# Designing a minibinder against a Sinirhodobacter populi DUF1311 domain-containing protein

Target: MERLRWPDCPPAPDPVESCLAQIDRACREIAFCELADVIAGSRITALRKALSHCREEERRDTGAGDLDSRTVEAELASLEQTLPLEQAYRADQRDLAIARLTEAQNRLRGGCTAEAEMNETLKSRVRAALTISAAEMVAISRDRAVARVAQIW

Starting binder: MSSKDFKIQLKLYKILEKTFKNARMLWRLREEREENGEEDEEINELIDSAIDSAMSQARIIFKLLEKLQKRIDE

This is the structural model for those sequences.
């Protein structure tokens, strides 16, 4: 089982490890927001296809459908009513996480003056953290968004 | 394509949404504990394990939905 990626910090917070943890948390929040949007979009598409299918079966009077178009229509209407507010909330969360990512990267960049004292593993983690692009994370397709969330967790 | 496949798909989306919400709630709890300086490592590790388990379930459900969607689309 892969652990949540909290840094292993000693009792006193290391400024570098603190920045790396903040970057990791921001990336996870961005990925959550993107995945939530993918899930909602895919579910609406599935409900619309199911509704069209149910109505066609009912028109043909093939009768024995297990799925009632009125039930599907009610679920779709409910989701379409709430989704814009949820999307607006997630957009605000995403913007905040991007700001936190940028802030933590700036602090990490400004704190790397002692880079020669870091071991090669920590240097590699710092370089990777500084190269993260929020724009690339936001531009993920549905399949890529799922893969990125799986990579983080 | 039968109504049963659509019913399964819609149920799986509901389960996925609940699983994902549970993972987010656990993650928020973990963040609050860190902000409050709560350092019980055993509790923190259990919360982390619960998050990992929920996300593993979500990944499996996504794969099921992907396979089911391909079958529906043909």
């Amino acid at each position: 089982m892969e652990r949540l990626r909290w840094p292993d910090c000693p009792p006193a917070p290391d400024p570098v490890e603190s920045c790396l943890a903040q970057i990791d948390r921001a990336c996870r929040e961005i990925a959550f927001c993107e995945l939530a949007d993918v899930i909602a979009g895919s579910r609406i598409t599935a409900l619309r296809k199911a509704l069209s299918h149910c109505r066609e079966e009912e028109r043909r009077d093939t009768g024995a459908g297990d799925l009632d178009s009125r039930t599907v229509e009610a679920e779709l209407a409910s989701l379409e009513q709430t989704l814009p507010l949820e999307q607006a909330y997630r957009a605000d969360q995403r913007d905040l996480a991007i700001a936190r990512l940028t802030e933590a990267q700036n602090r990490l960049r400004g704190g790397c003056t002692a880079e020669a004292e870091m071991n090669e593993t920590l240097k590699s983690r710092v370089r990777a953290a500084l190269t993260i692009s929020a724009a690339e994370m936001v531009a993920i397709s549905r399949d890529r968004a799922v893969a990125r969330v799986a990579q983080i967790w | 394509m039968s109504s049963k496949d659509f019913k399964i798909q819609l149920k799986l989306y509901k389960i996925l949404e609940k699983t994902f919400k549970n993972a987010r709630m656990l993650w928020r709890l973990r963040e609050e504990r860190e902000e409050n300086g709560e350092e019980d490592e055993e509790i923190n590790e259990l919360i982390d394990s619960a998050i990992d388990s929920a996300m593993s379930q979500a990944r499996i459900i996504f794969k099921l939905l992907e396979k089911l969607q391909k079958r529906i689309d043909e």

All structures and binding effects described here were computed, and none was measured.

Round 1. The binder received Phe20His + Arg24Tyr in its first helix. Phe20 had rested against the target's Phe32, Leu35, Ala36 and Ile39, while Arg24 touched Phe32 and formed a salt bridge with Glu29. The modelled interface improved, making this the running best. His20 kept those neighbours and hydrogen-bonded to the Phe32 backbone, and Tyr24 hydrogen-bonded to Glu29. Rings with polar groups may suit this partly greasy, partly polar surface.

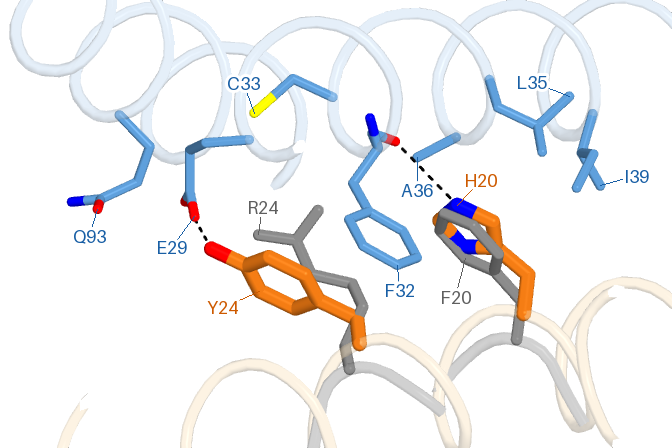
Phe20His + Arg24Tyr near target Glu29, Phe32 and Ile39, with old side chains gray, new ones orange and target residues blue. The close-ups each come from a single predicted structure, whose polar contacts are dashed; the text follows the consensus of the predictions, so the two can differ.

Round 2. In Glu35Tyr + Asp73Val, binder Glu35 had no lasting target contact, and Asp73 only grazed the target's Ile152 and Trp153. The pair was predicted to be neutral and was dropped. Neither replacement engaged the target steadily, which probably explains the indifference.

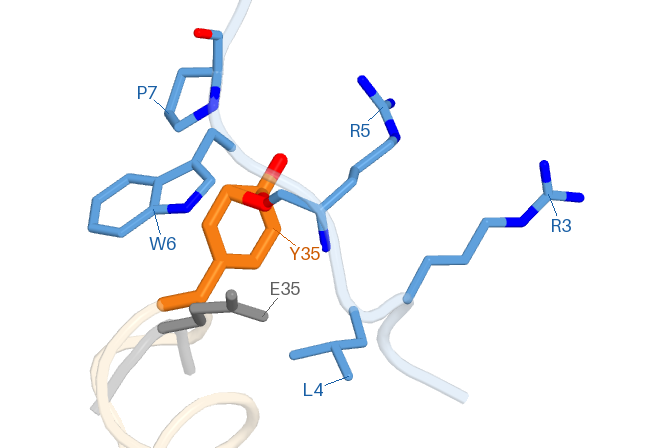
Glu35Tyr with target residues Arg3 to Pro7.

Round 3. Arg28Lys + Arg59Asp changed both binder helices. Arg28 had paired with the target's Glu29, whereas Arg59 had no stable partner. The result was expected to be a stronger binder and became the running best. Lys28 preserved the salt bridge, though near the target's positive Arg100, and Asp59 formed a new one with target Arg148. Reversing the charge at 59 plausibly helped, but it was not tested alone.

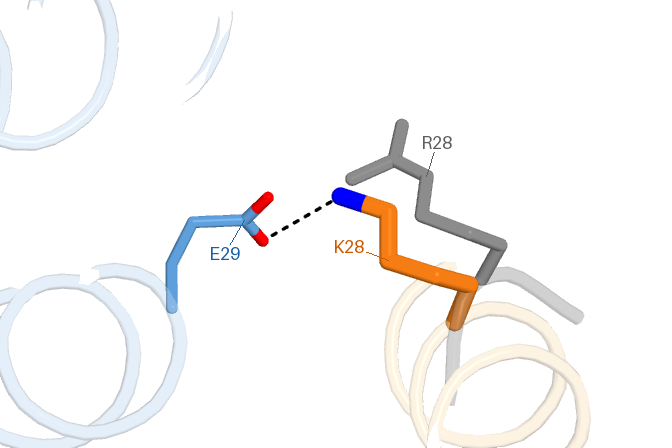
Arg28Lys beside target Glu29.

Round 4. Lys7Arg + Lys28Arg replaced binder lysines that met the target's Asp66 and Leu67, and its Glu29, respectively. The modelled interface held level, so the running best stayed. Arg7 gained a salt bridge to Asp66, and Arg28 behaved like the lysine. Either positive residue seemed to serve at 28, pointing to Asp59 as the likelier source of the previous gain.

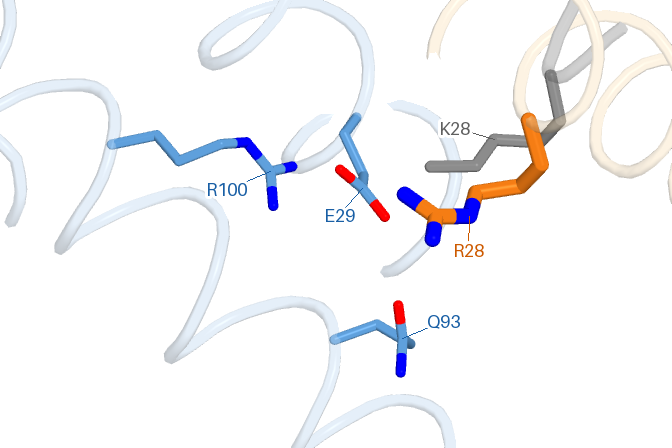
Lys28Arg with target Glu29, Gln93 and Arg100.

Round 5. Next came Phe6Leu + His20Asp. Binder Phe6 had lain against the target's Lys49, Ala50 and His53, and His20 against the patch from Phe32 to Ile39. Predicted to be neutral, the swaps were set aside. Leu6 retained only His53, and Asp20 only Phe32 and Ile39. The contacts do not explain why these losses cost so little.

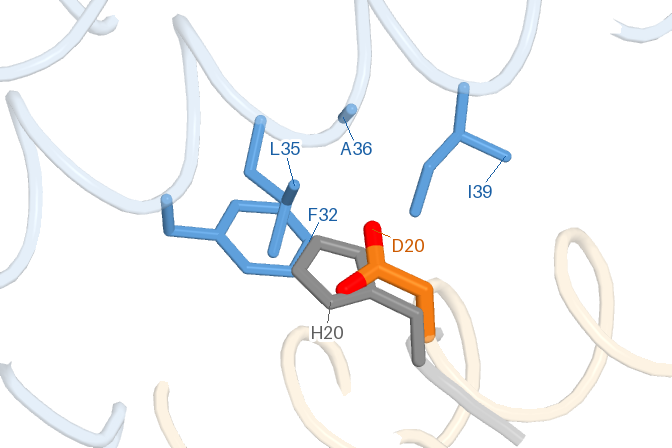
His20Asp with target Phe32, Leu35, Ala36 and Ile39.

Round 6. The swaps were Lys4Pro + Gln9Glu + Tyr24Leu + Glu66Gly. Binder Lys4 and Gln9 had only brushed the target, Tyr24 bonded to target Glu29, and Glu66 leaned on target Gln151 and Ile152. The modelled interface deteriorated sharply, and the set was discarded. Leu24 touched Phe32 and Gln93 but lost Glu29, while Gly66 scarcely reached Ile152. Proline and glycine also tend to destabilize helices, so several causes were possible.

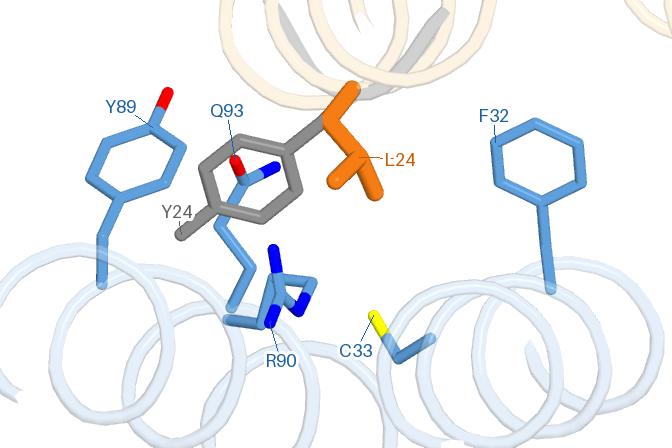
Tyr24Leu near target Phe32, Tyr89 and Gln93, with the old binder overlaid on the new pose.

Round 7. Ala23Asn + Tyr24Phe + Phe62Tyr + Glu66Asp followed. Binder Ala23 had skimmed target Phe32, Tyr24 bonded to Glu29, Phe62 met Ile39, Arg148 and Ile152, and Glu66 touched Gln151 and Ile152. This variant was expected to be a much weaker binder and was not kept. Asn23 lost contact, Phe24 lacked the hydrogen bond, Tyr62 left Ile39, and the shorter Asp66 hardly reached its neighbours. Looser packing along both helices may have added up.

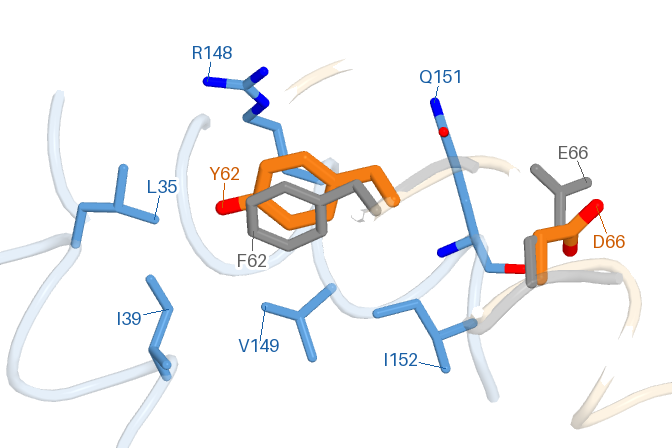
Phe62Tyr + Glu66Asp near target Ile39, Arg148, Gln151 and Ile152.

Round 8. Before Tyr13Phe + Glu31Ile, binder Tyr13 had hydrogen-bonded to the target's Ser42 and touched Arg43 and Ala46, while Glu31 sat near the like-charged target Glu29. The predicted effect was neutral, leaving the running best in place. Phe13 gave up the hydrogen bond but reached the target's Ile152 and Trp153, perhaps an even trade. Ile31 settled against target Arg25.

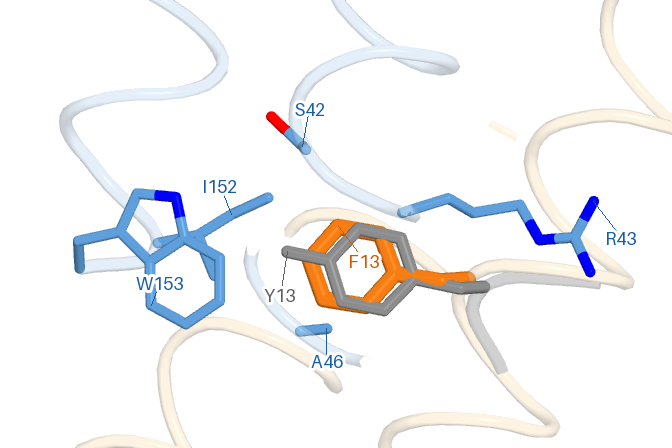
Tyr13Phe with target Ser42, Arg43, Ala46, Ile152 and Trp153.

Round 9. Phe6Val + Trp27Arg removed two binder rings, one facing the target's Lys49, Ala50 and His53, the other its Arg25, Arg28 and Glu29. The modelled interface was essentially unchanged, and neither swap was retained. Val6 touched Ala50 and Leu67, and Arg27 lay against the like-charged Arg28. A new salt bridge from binder Glu35 to target Arg25 may have compensated.

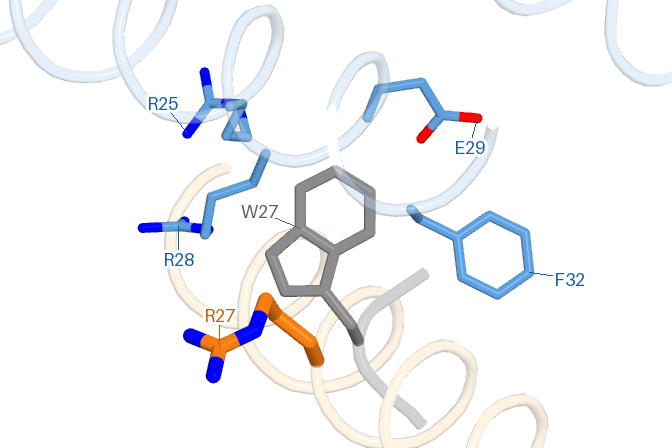
Trp27Arg with target Arg25, Arg28, Glu29 and Phe32.

Round 10. Gln9Ile + Tyr24Phe altered a binder glutamine that grazed target Ala46 and Trp153, and the tyrosine bonded to Glu29. The pair was predicted to be neutral and went no further. Ile9 stayed peripheral, while Phe24 kept touching Glu29 and Phe32 and added the target's Tyr89 and Gln93. The hydroxyl thus seemed dispensable here, and its loss alone probably did not account for round 7.

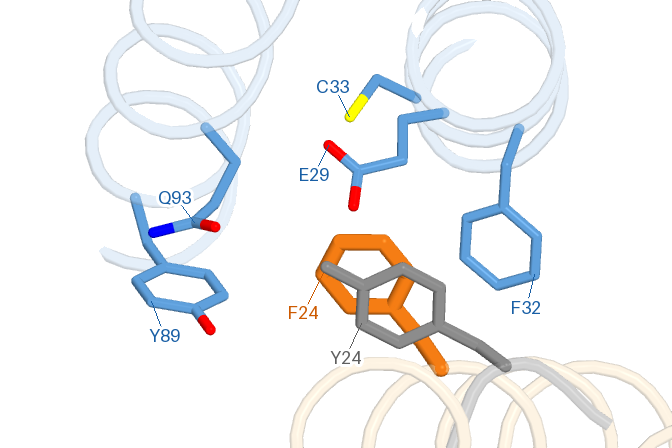
Tyr24Phe with target Glu29, Phe32, Tyr89 and Gln93.

Round 11. Lys4His + Phe6Gln + Lys7Phe + Lys14Trp reworked the binder's N-terminal end. Lys4 and Lys7 had faced the target's Asp66 loop, Phe6 its His53 region, and Lys14 had brushed Arg43 and Glu75. Predicted binding stayed about the same, as did the running best. His4 hydrogen-bonded to Asp66 and Gln6 to His53, Phe7 covered Asp66 and Leu67, and Trp14 met Arg43. This end apparently accepted varied chemistry.

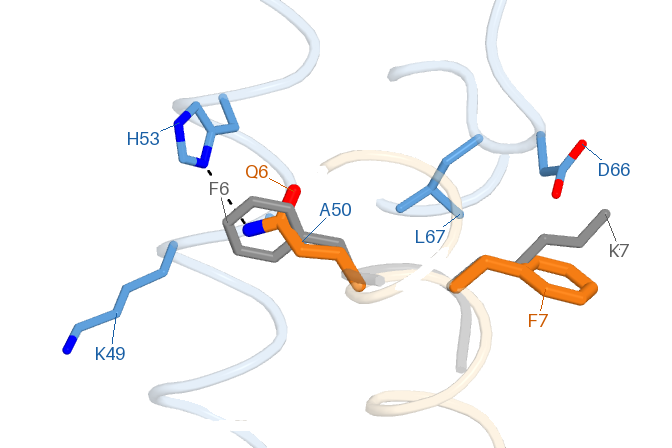
Phe6Gln + Lys7Phe near target Ala50, His53, Asp66 and Leu67.

Round 12. The binder took Phe6Tyr + Tyr13Phe + Glu17Thr + Trp27Phe. Phe6 had touched target Lys49, Ala50 and His53, Tyr13 bonded to Ser42, Glu17 paired with Arg43, and Trp27 lay along Arg25, Arg28 and Glu29. Together the swaps were predicted to be beneficial, giving a new running best. Tyr6 kept its neighbours, Phe13 again reached Ile152 and Trp153, and Thr17 surrendered the salt bridge. Phe27 added target Phe32, as did binder Ala23 and Met55. Closer packing around Phe32 may have helped, though no swap was isolated.

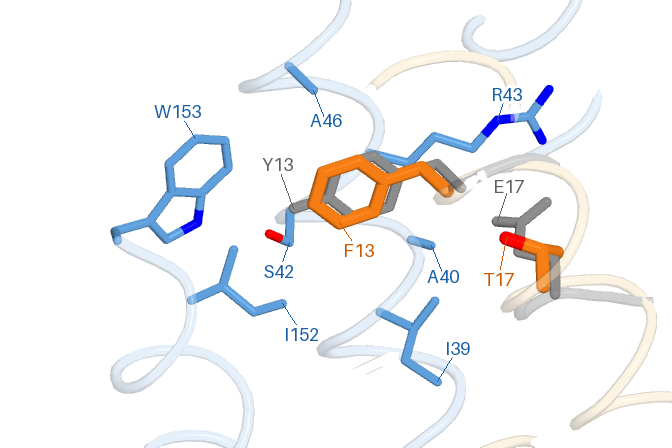
Tyr13Phe + Glu17Thr near target Ile39, Arg43, Ile152 and Trp153.

Round 13. In Met1Ile + Tyr6Lys + Tyr24Phe + Lys28Arg, binder Met1 had grazed target His53 and Tyr6 had covered Lys49, Ala50 and His53. Tyr24 and Lys28 had both bonded to target Glu29. The combination was predicted to be strongly deleterious and was abandoned. Ile1 remained marginal, Lys6 kept only His53, and both Phe24 and Arg28 left Glu29. Each of those last two swaps had been tolerated in an earlier round, so losing both links together may have been the problem.

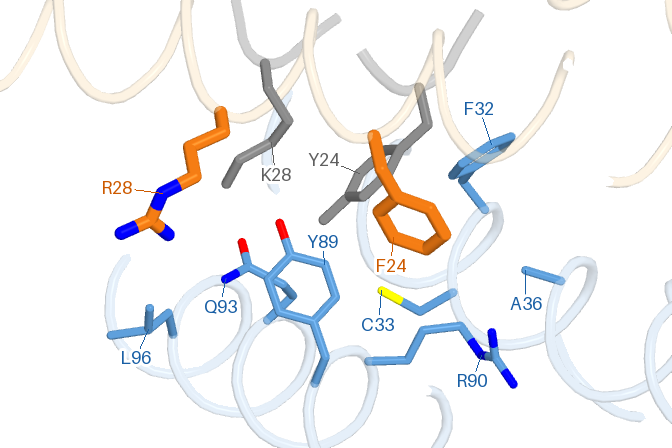
Tyr24Phe + Lys28Arg near target Phe32, Cys33, Tyr89 and Gln93.

Round 14. Leu16Met + His20Leu changed binder residues that both touched target Ile39, with His20 also meeting Phe32, Leu35 and Ala36. The modelled interface deteriorated, so the running best stood. Met16 kept Ile39, while Leu20 lost Ala36. Asp20 had also lost Ala36 without penalty, so that contact does not explain the decline.

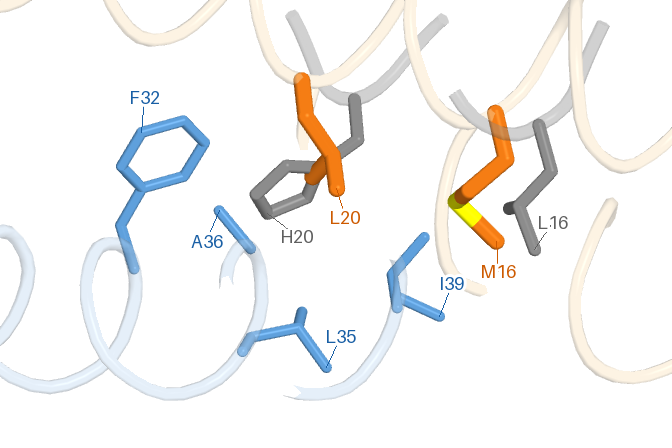
Leu16Met + His20Leu with target Phe32, Leu35, Ala36 and Ile39.

Round 15. His20Tyr + Ala23Val + Phe62Met + Leu65Ile came next. Binder His20 and Ala23 had shared target Phe32, Phe62 spanned Ile39, Arg148, Val149 and Ile152, and Leu65 touched Ile152. The variant was expected to be a weaker binder and was left behind. Met62 lost Val149 and Ile152, while the other replacements kept their partners. Losing that ring was a plausible cause, as was crowding from larger residues at 20 and 23.

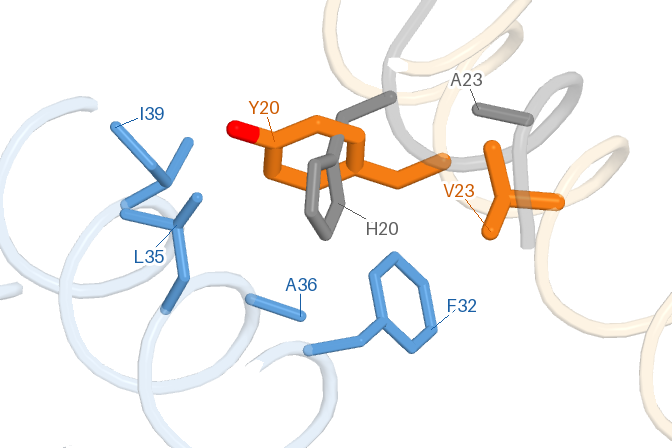
His20Tyr + Ala23Val with target Phe32, Leu35, Ala36 and Ile39.

Round 16. Ile51Val + Gln69Asn shortened two side chains on the binder's second helix. Ile51 had skimmed target Arg28 and Phe32, and Gln69 rested on Ile152 and Trp153. The pair was predicted to be neutral and was not adopted. Val51 stayed marginal, and Asn69 kept its neighbours while hydrogen-bonding to the Ile152 backbone, apparently too small a change to matter.

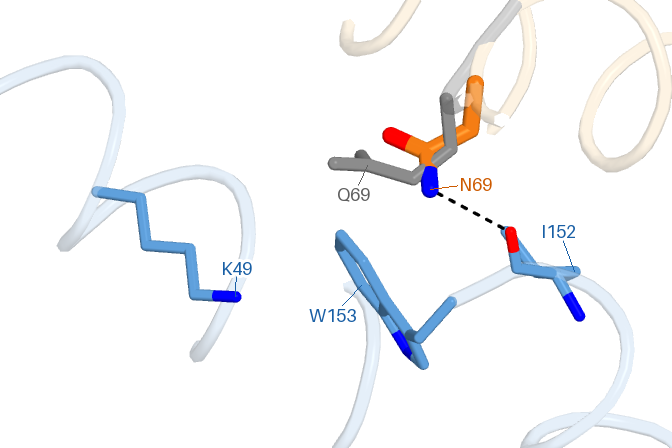
Gln69Asn with target Lys49, Ile152 and Trp153.

The overall best came from round 12 and also carried the swaps of rounds 1 and 3. It was expected to be a much stronger binder than the start, and its interface was modelled with confidence.

Final binder: MSSKDYKIQLKLFKILTKTHKNAYMLFKLREEREENGEEDEEINELIDSAIDSAMSQADIIFKLLEKLQKRIDE

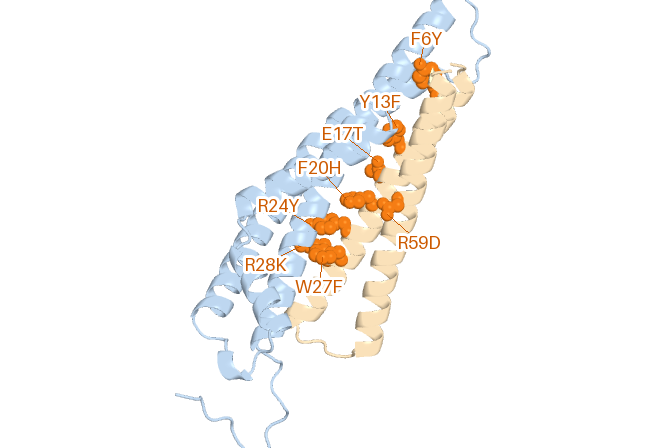
The final complex, with the target pale blue, the binder pale orange and side chains differing from the start as orange spheres.

The predictions favor a binder that covers the target's hydrophobic surface from Phe32 to Ile39, using histidine at binder position 20, a small residue at 23 and aromatic rings at 24 and 27. Phenylalanines at 13 and 62 suit the surface around target Ile152. At the edges, they favor Tyr24 and a positive residue at 28 holding target Glu29, and an acid at 59 facing target Arg148. Binder positions 4, 6, 7 and 14 appear more forgiving. Changes to avoid, although each was seen only alongside other swaps, include losing both Glu29 links, putting leucine or tyrosine at 20, replacing Phe62, shortening binder Glu66, and placing proline or glycine in the helices.